Interviewer: The target comes from Orchesella cincta and is the ATP-dependent RNA helicase vasa, isoform A, or possibly one domain of it: MVNDDKKILVFCNTIEKVKELVDFLQYKEFQVGGIHSELTQPERTQSLKDFDSGHSNVLIATSVAARGLNITGVDLVLNYELPTDINDYIQRIGRTGRVGVAGETLSFYDEDVDADLAKDLVTALKSGNQTVPEFLSTACAGDVDEKEFEMSEEVLYFRMKKLNVKRPLDTFEEEDAW

The starting design is a 73-residue minibinder: MKEKEKKEFILPKSKLSEILLAQVIGFYLSNPKARMPKAAYYKSKDYVIQAVFFEDDGGNIYLLSLKIPKSLQ

Where does it sit?

Designer: Its first strand pairs with the target's strand at T105 to Y109, its helix lies against the neighboring face, and its other strands meet the target's C-terminal stretch. All structures and outcomes here are computed, not measured, with each mutation's effect inferred from a prediction of the complex.

Interviewer: What happens with E8L and K38P in the binder?

Designer: Predicted affinity decreases sharply. In the first strand, L8 still touches target I93, L125 and Q130 but cannot make glutamate's hydrogen bond to Y89. In a loop, P38 loses lysine's packing and hydrogen bond with target L169. The pose shifts, and neither mutation can be blamed alone.

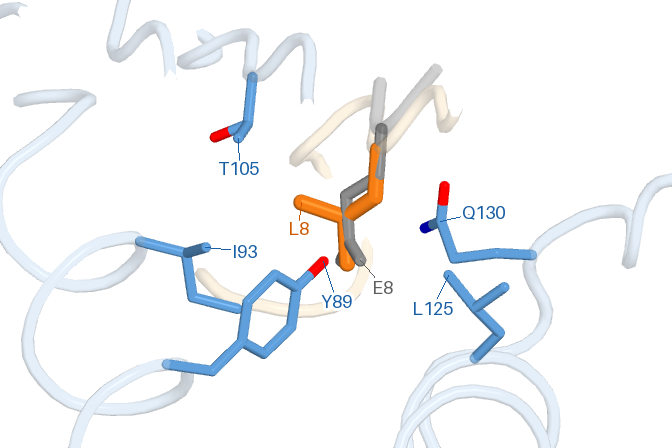
E8L near target Y89, I93, L125 and Q130, with the old side chain gray, the new one orange and target residues blue. Here and below, any dashes link polar atoms that lie close in one sampled model; some don't hold up in repeat predictions, and the text doesn't count them.

Interviewer: And L63V with K70M?

Designer: The pair is predicted to be tolerated, with no gain. In the fourth strand, L63 pairs with the backbone of target K161; V63 instead rests against target L156, R159 and M160 in a shifted pose. Position 70 has no lasting contact either way. The starting design remains the incumbent, the best so far.

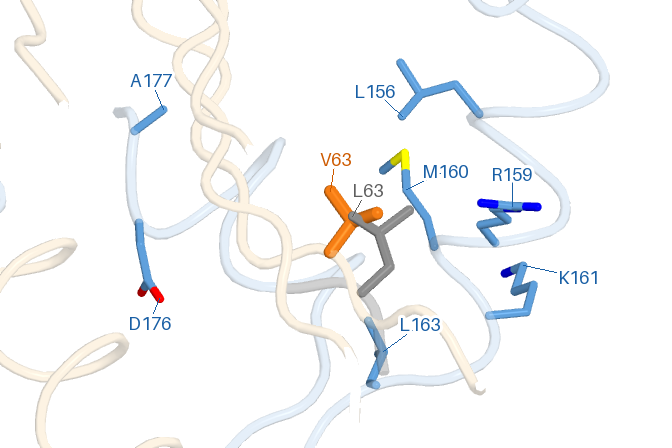
L63V with target L156, R159, M160, K161 and L163.

Interviewer: What about L11Y and Y28F?

Designer: The predicted effect is strongly negative. Y11 keeps the first strand's backbone bonds to target S107 and Y109 but loses leucine's packing on L106, perhaps because the ring fits poorly. On the helix, F28 lacks the hydroxyl that bonds to target E104, though it still touches target K6 and L76.

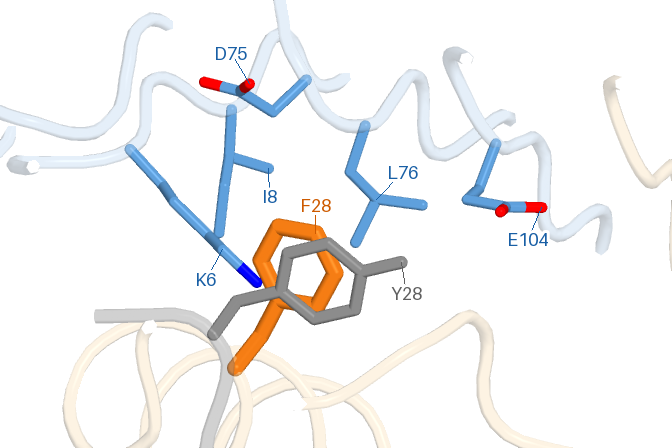
Y28F with target K6, I8, D75, L76 and E104.

Interviewer: How do E3K and L21E fare?

Designer: This mutant is far less likely to bind, by the model. The binder's helix residue L21 nestles against the target's L21, L78 and Y80. Glutamate loses both leucines and touches target Y80 and F108. A charge in this greasy patch is the likelier culprit, since K3 only grazes target A102.

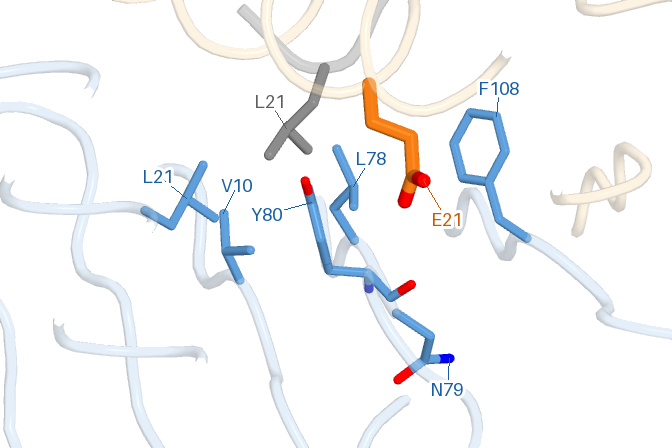
L21E with target L21, L78, Y80 and F108.

Interviewer: Suppose Y28F comes with K67E.

Designer: Predicted affinity is essentially unchanged. F28 touches target L76 without the E104 bond, which suggests that bond is dispensable and casts suspicion on L11Y in the earlier pair. E67 keeps the fourth strand's backbone pairing with target Y157, an interaction that needs no particular charge.

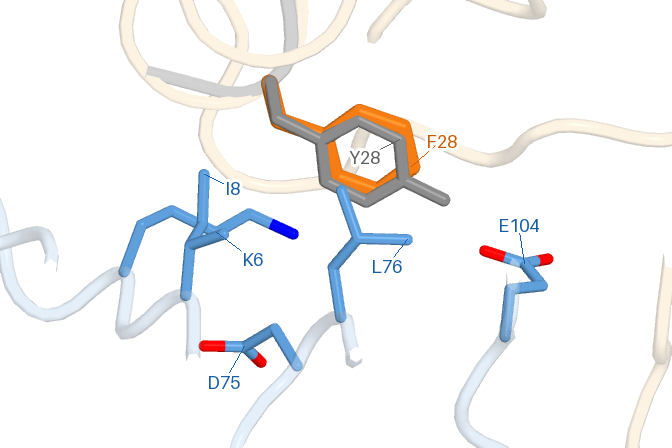
Y28F with target K6, I8, D75, L76 and E104.

Interviewer: What do I10Q and K33M do?

Designer: They are predicted to be highly damaging, and the binder adopts a different pose. I10, in the first strand, packs against target L121 and L125, while polar Q10 finds no stable partner. Loop residue K33 only brushes target K6, so losing the hydrophobic anchor is the more plausible cause.

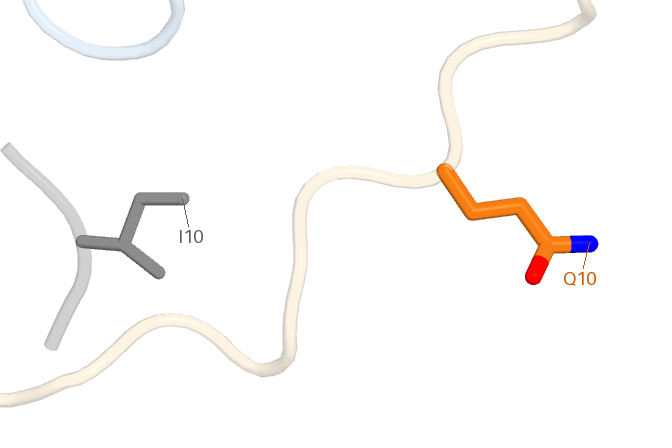
I10Q, with the old binder laid onto the new pose and no target residue close enough to draw.

Interviewer: And P12T with K70L?

Designer: That is predicted to diminish binding greatly. P12 ends the first strand against target F135. Threonine loses this contact, and binder I10 slips off target L121. With position 70 still making no steady contact, I suspect proline's ring and rigidity help seat the strand.

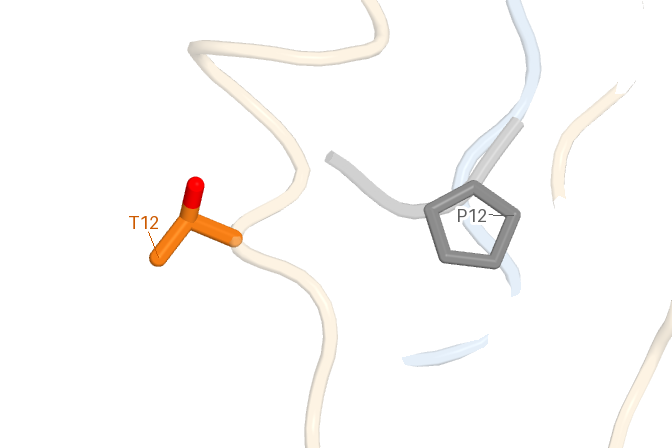
P12T, with the old binder laid onto the new pose and no target residue near enough to show.

Interviewer: What comes of E8Q and Y28S?

Designer: The predicted effect is positive, and this mutant becomes the incumbent. Q8 keeps glutamate's contacts, including the bond to target Y89, without carrying a charge beside I93 and L125. Small S28 only skims target K6, I8 and L76. The pose shifts, and binder E5 gains a hydrogen bond to target Q130. Either mutation could be responsible.

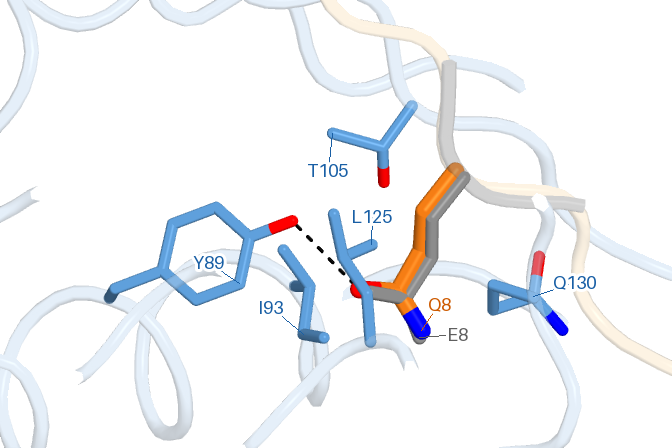
E8Q with target Y89, I93, L125 and Q130.

Interviewer: On that background, what about L21W and Y41E?

Designer: They are predicted to be tolerated, leaving the incumbent in place. W21 keeps leucine's partners and also reaches target V10, F24 and L25, so this patch seems to accept a larger hydrophobic group. In the second strand, E41 gives up tyrosine's contact with target F135. A gain and a loss may cancel.

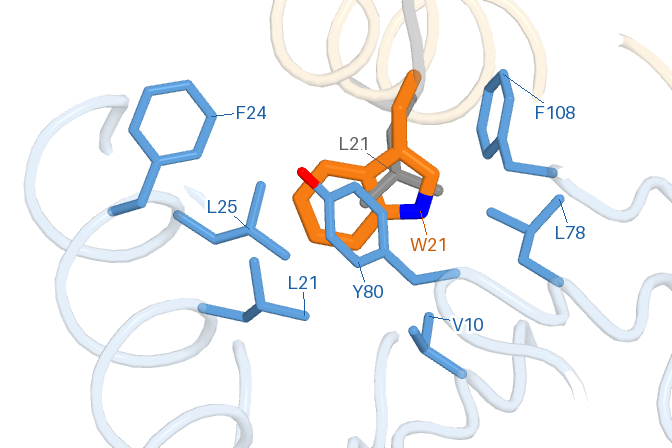
L21W with target V10, L21, F24, L25, L78, Y80 and F108.

Interviewer: And Q23S with K67A?

Designer: The predicted effect is neutral. In the incumbent, both positions only graze the target's tail, around F172. In the shifted pose, helix residue S23 meets target F158, while A67 touches target M151 and W178 and pairs with the Y157 backbone. The tail apparently has several comparable arrangements.

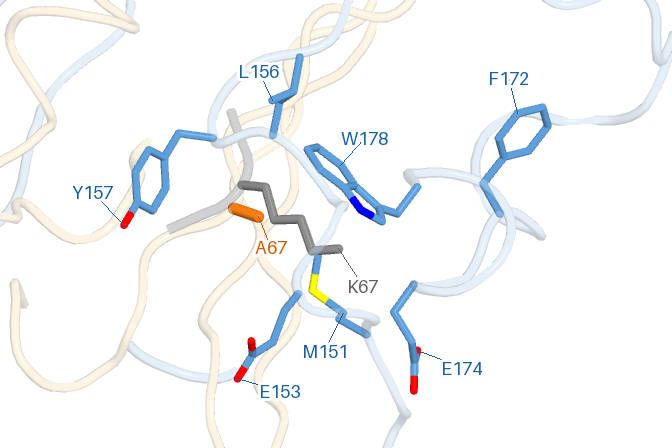
K67A with target M151, Y157, F172 and W178.

Interviewer: What about Q8F and Y42H?

Designer: By the model, this mutant is about as likely to bind as the incumbent. F8 still packs on target I93 and Q130 but loses Y89 and L125. The Y89 bond thus looks optional here, and a poor sole explanation for the drop with E8L and K38P. In the second strand, H42 trades target M151 and L156 for F172 and E174.

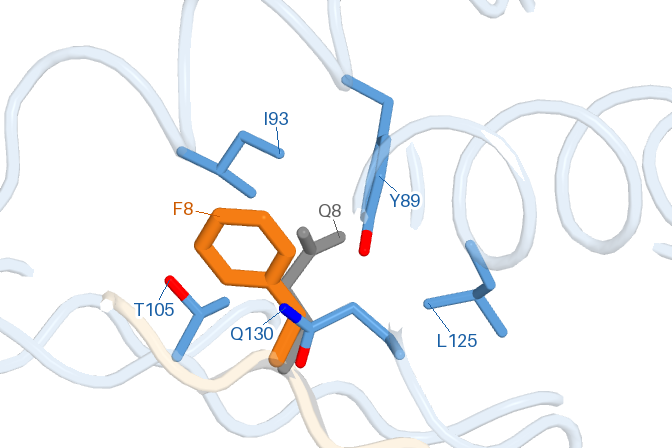
Q8F with target Y89, I93, L125 and Q130.

Interviewer: How does the binder take A22I and P32L?

Designer: The predicted effect is severely negative, and the model cannot place the binder with confidence. In the incumbent, helix residue A22 sits against target F24 and loop residue P32 against target V2. Isoleucine might crowd the helix, or losing proline might loosen the loop, but there are no reliable new contacts to judge by.

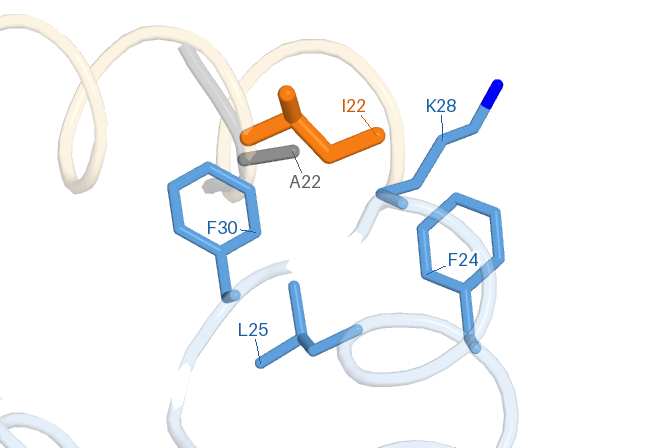
A22I with target F24, L25, K28 and F30.

Interviewer: And E18Q with A34L?

Designer: Predicted affinity holds level, so neither is kept. On the helix, Q18 retains target F24 and Y80 and adds target L21, suggesting that shape matters more than charge there. Loop position 34 bonds to target K6 through its backbone, which leucine does just as alanine does.

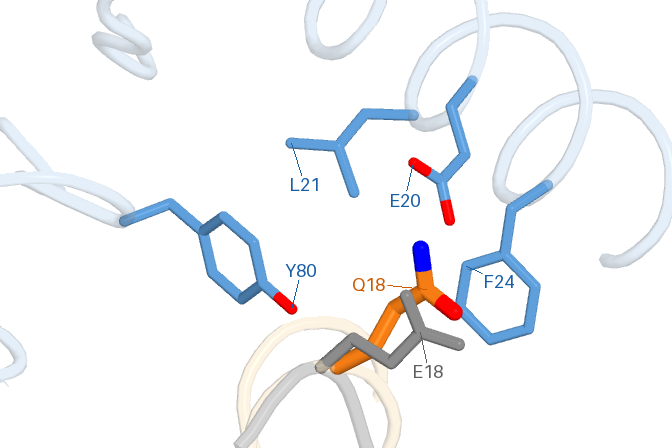
E18Q with target L21, F24 and Y80.

Interviewer: What if P32L accompanies E5K?

Designer: Predicted affinity decreases steeply. Near the binder's N-terminus, K5 loses glutamate's hydrogen bond to target Q130 and only brushes A102 and G103. L32 leaves target V2 and grazes target K6. The Q130 bond also vanishes in tolerated mutants, whereas both mutants carrying P32L fare badly. That implicates the proline's loss without isolating it.

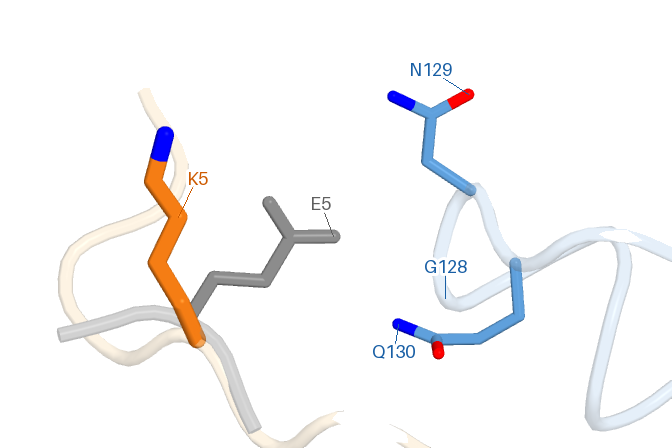
E5K with target G128, N129 and Q130.

Interviewer: What about K43R and I61F?

Designer: These are predicted to be tolerated, without advantage. In the fourth strand, F61 preserves isoleucine's packing on target L163 and V165 and its backbone pairing with K166, so either hydrophobic shape seems to serve. Position 43, in the second strand, makes only glancing contact either way.

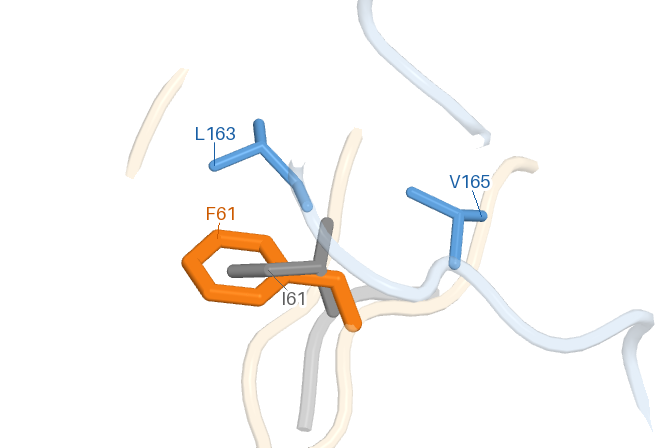
I61F with target L163 and V165.

Interviewer: And the binder mutations K6L and K38E?

Designer: They are predicted to boost binding, giving a new incumbent. In the first strand, L6 exchanges lysine's contacts with target T96 for packing on I93 and G103, and neighboring E5 now pairs with the G103 backbone. In the loop, K38 sits near the like charge of target R159, whereas E38 forms a salt bridge with it. Both changes make chemical sense, but their contributions cannot be separated.

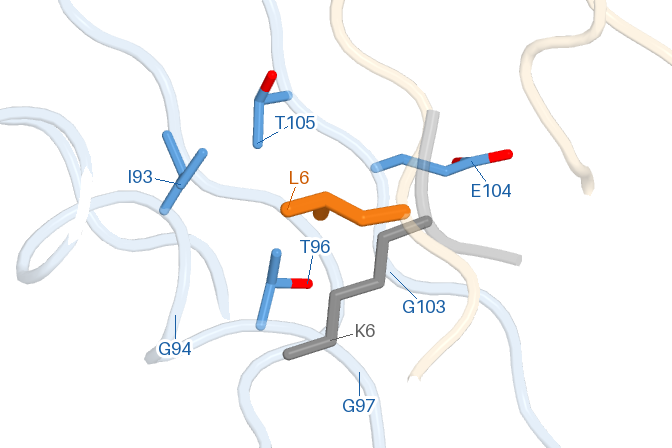
K6L with target I93, T96 and G103.

Interviewer: Which design comes out best overall?

Designer: That one, carrying K6L, E8Q, Y28S and K38E. It has a confidently modelled interface and is predicted to bind better than the start: MKEKELKQFILPKSKLSEILLAQVIGFSLSNPKARMPEAAYYKSKDYVIQAVFFEDDGGNIYLLSLKIPKSLQ

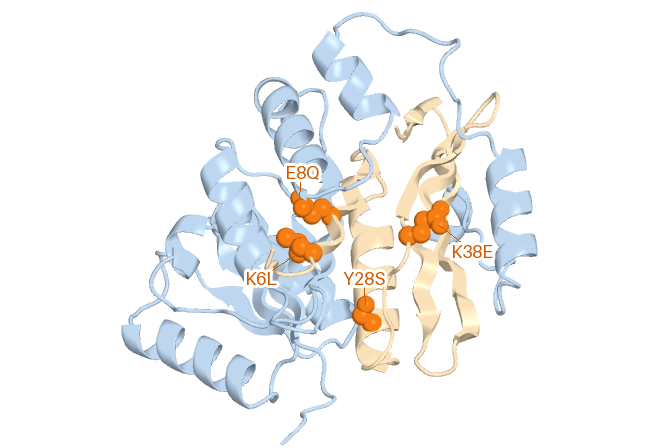
The final complex, with the target pale blue, the binder pale orange and side chains that differ from the start as orange spheres.

Interviewer: So what does this target want from a binder?

Designer: The predictions favor a strand paired along target G103 to Y109, with hydrophobic side chains anchoring it: binder L6 on target I93, I10 on L121 and L125, L11 on L106, and P12 on F135. Glutamine suits position 8, though phenylalanine appears acceptable.

On the helix, they favor leucine or tryptophan at 21, facing target L78 and Y80, with A22 against target F24 and I25 against target I8, L25 and F30. Position 28 needs no aromatic ring. Toward the target's tail, they favor an acid at 38 opposite R159 and a hydrophobic residue at 61, while 63 and 67 appear forgiving.

They argue against polar residues at 10, a charge at 21, tyrosine at 11, proline at 38, added bulk at 22, and replacing P12 or P32. Because every mutation comes paired with another, each of these preferences remains an inference.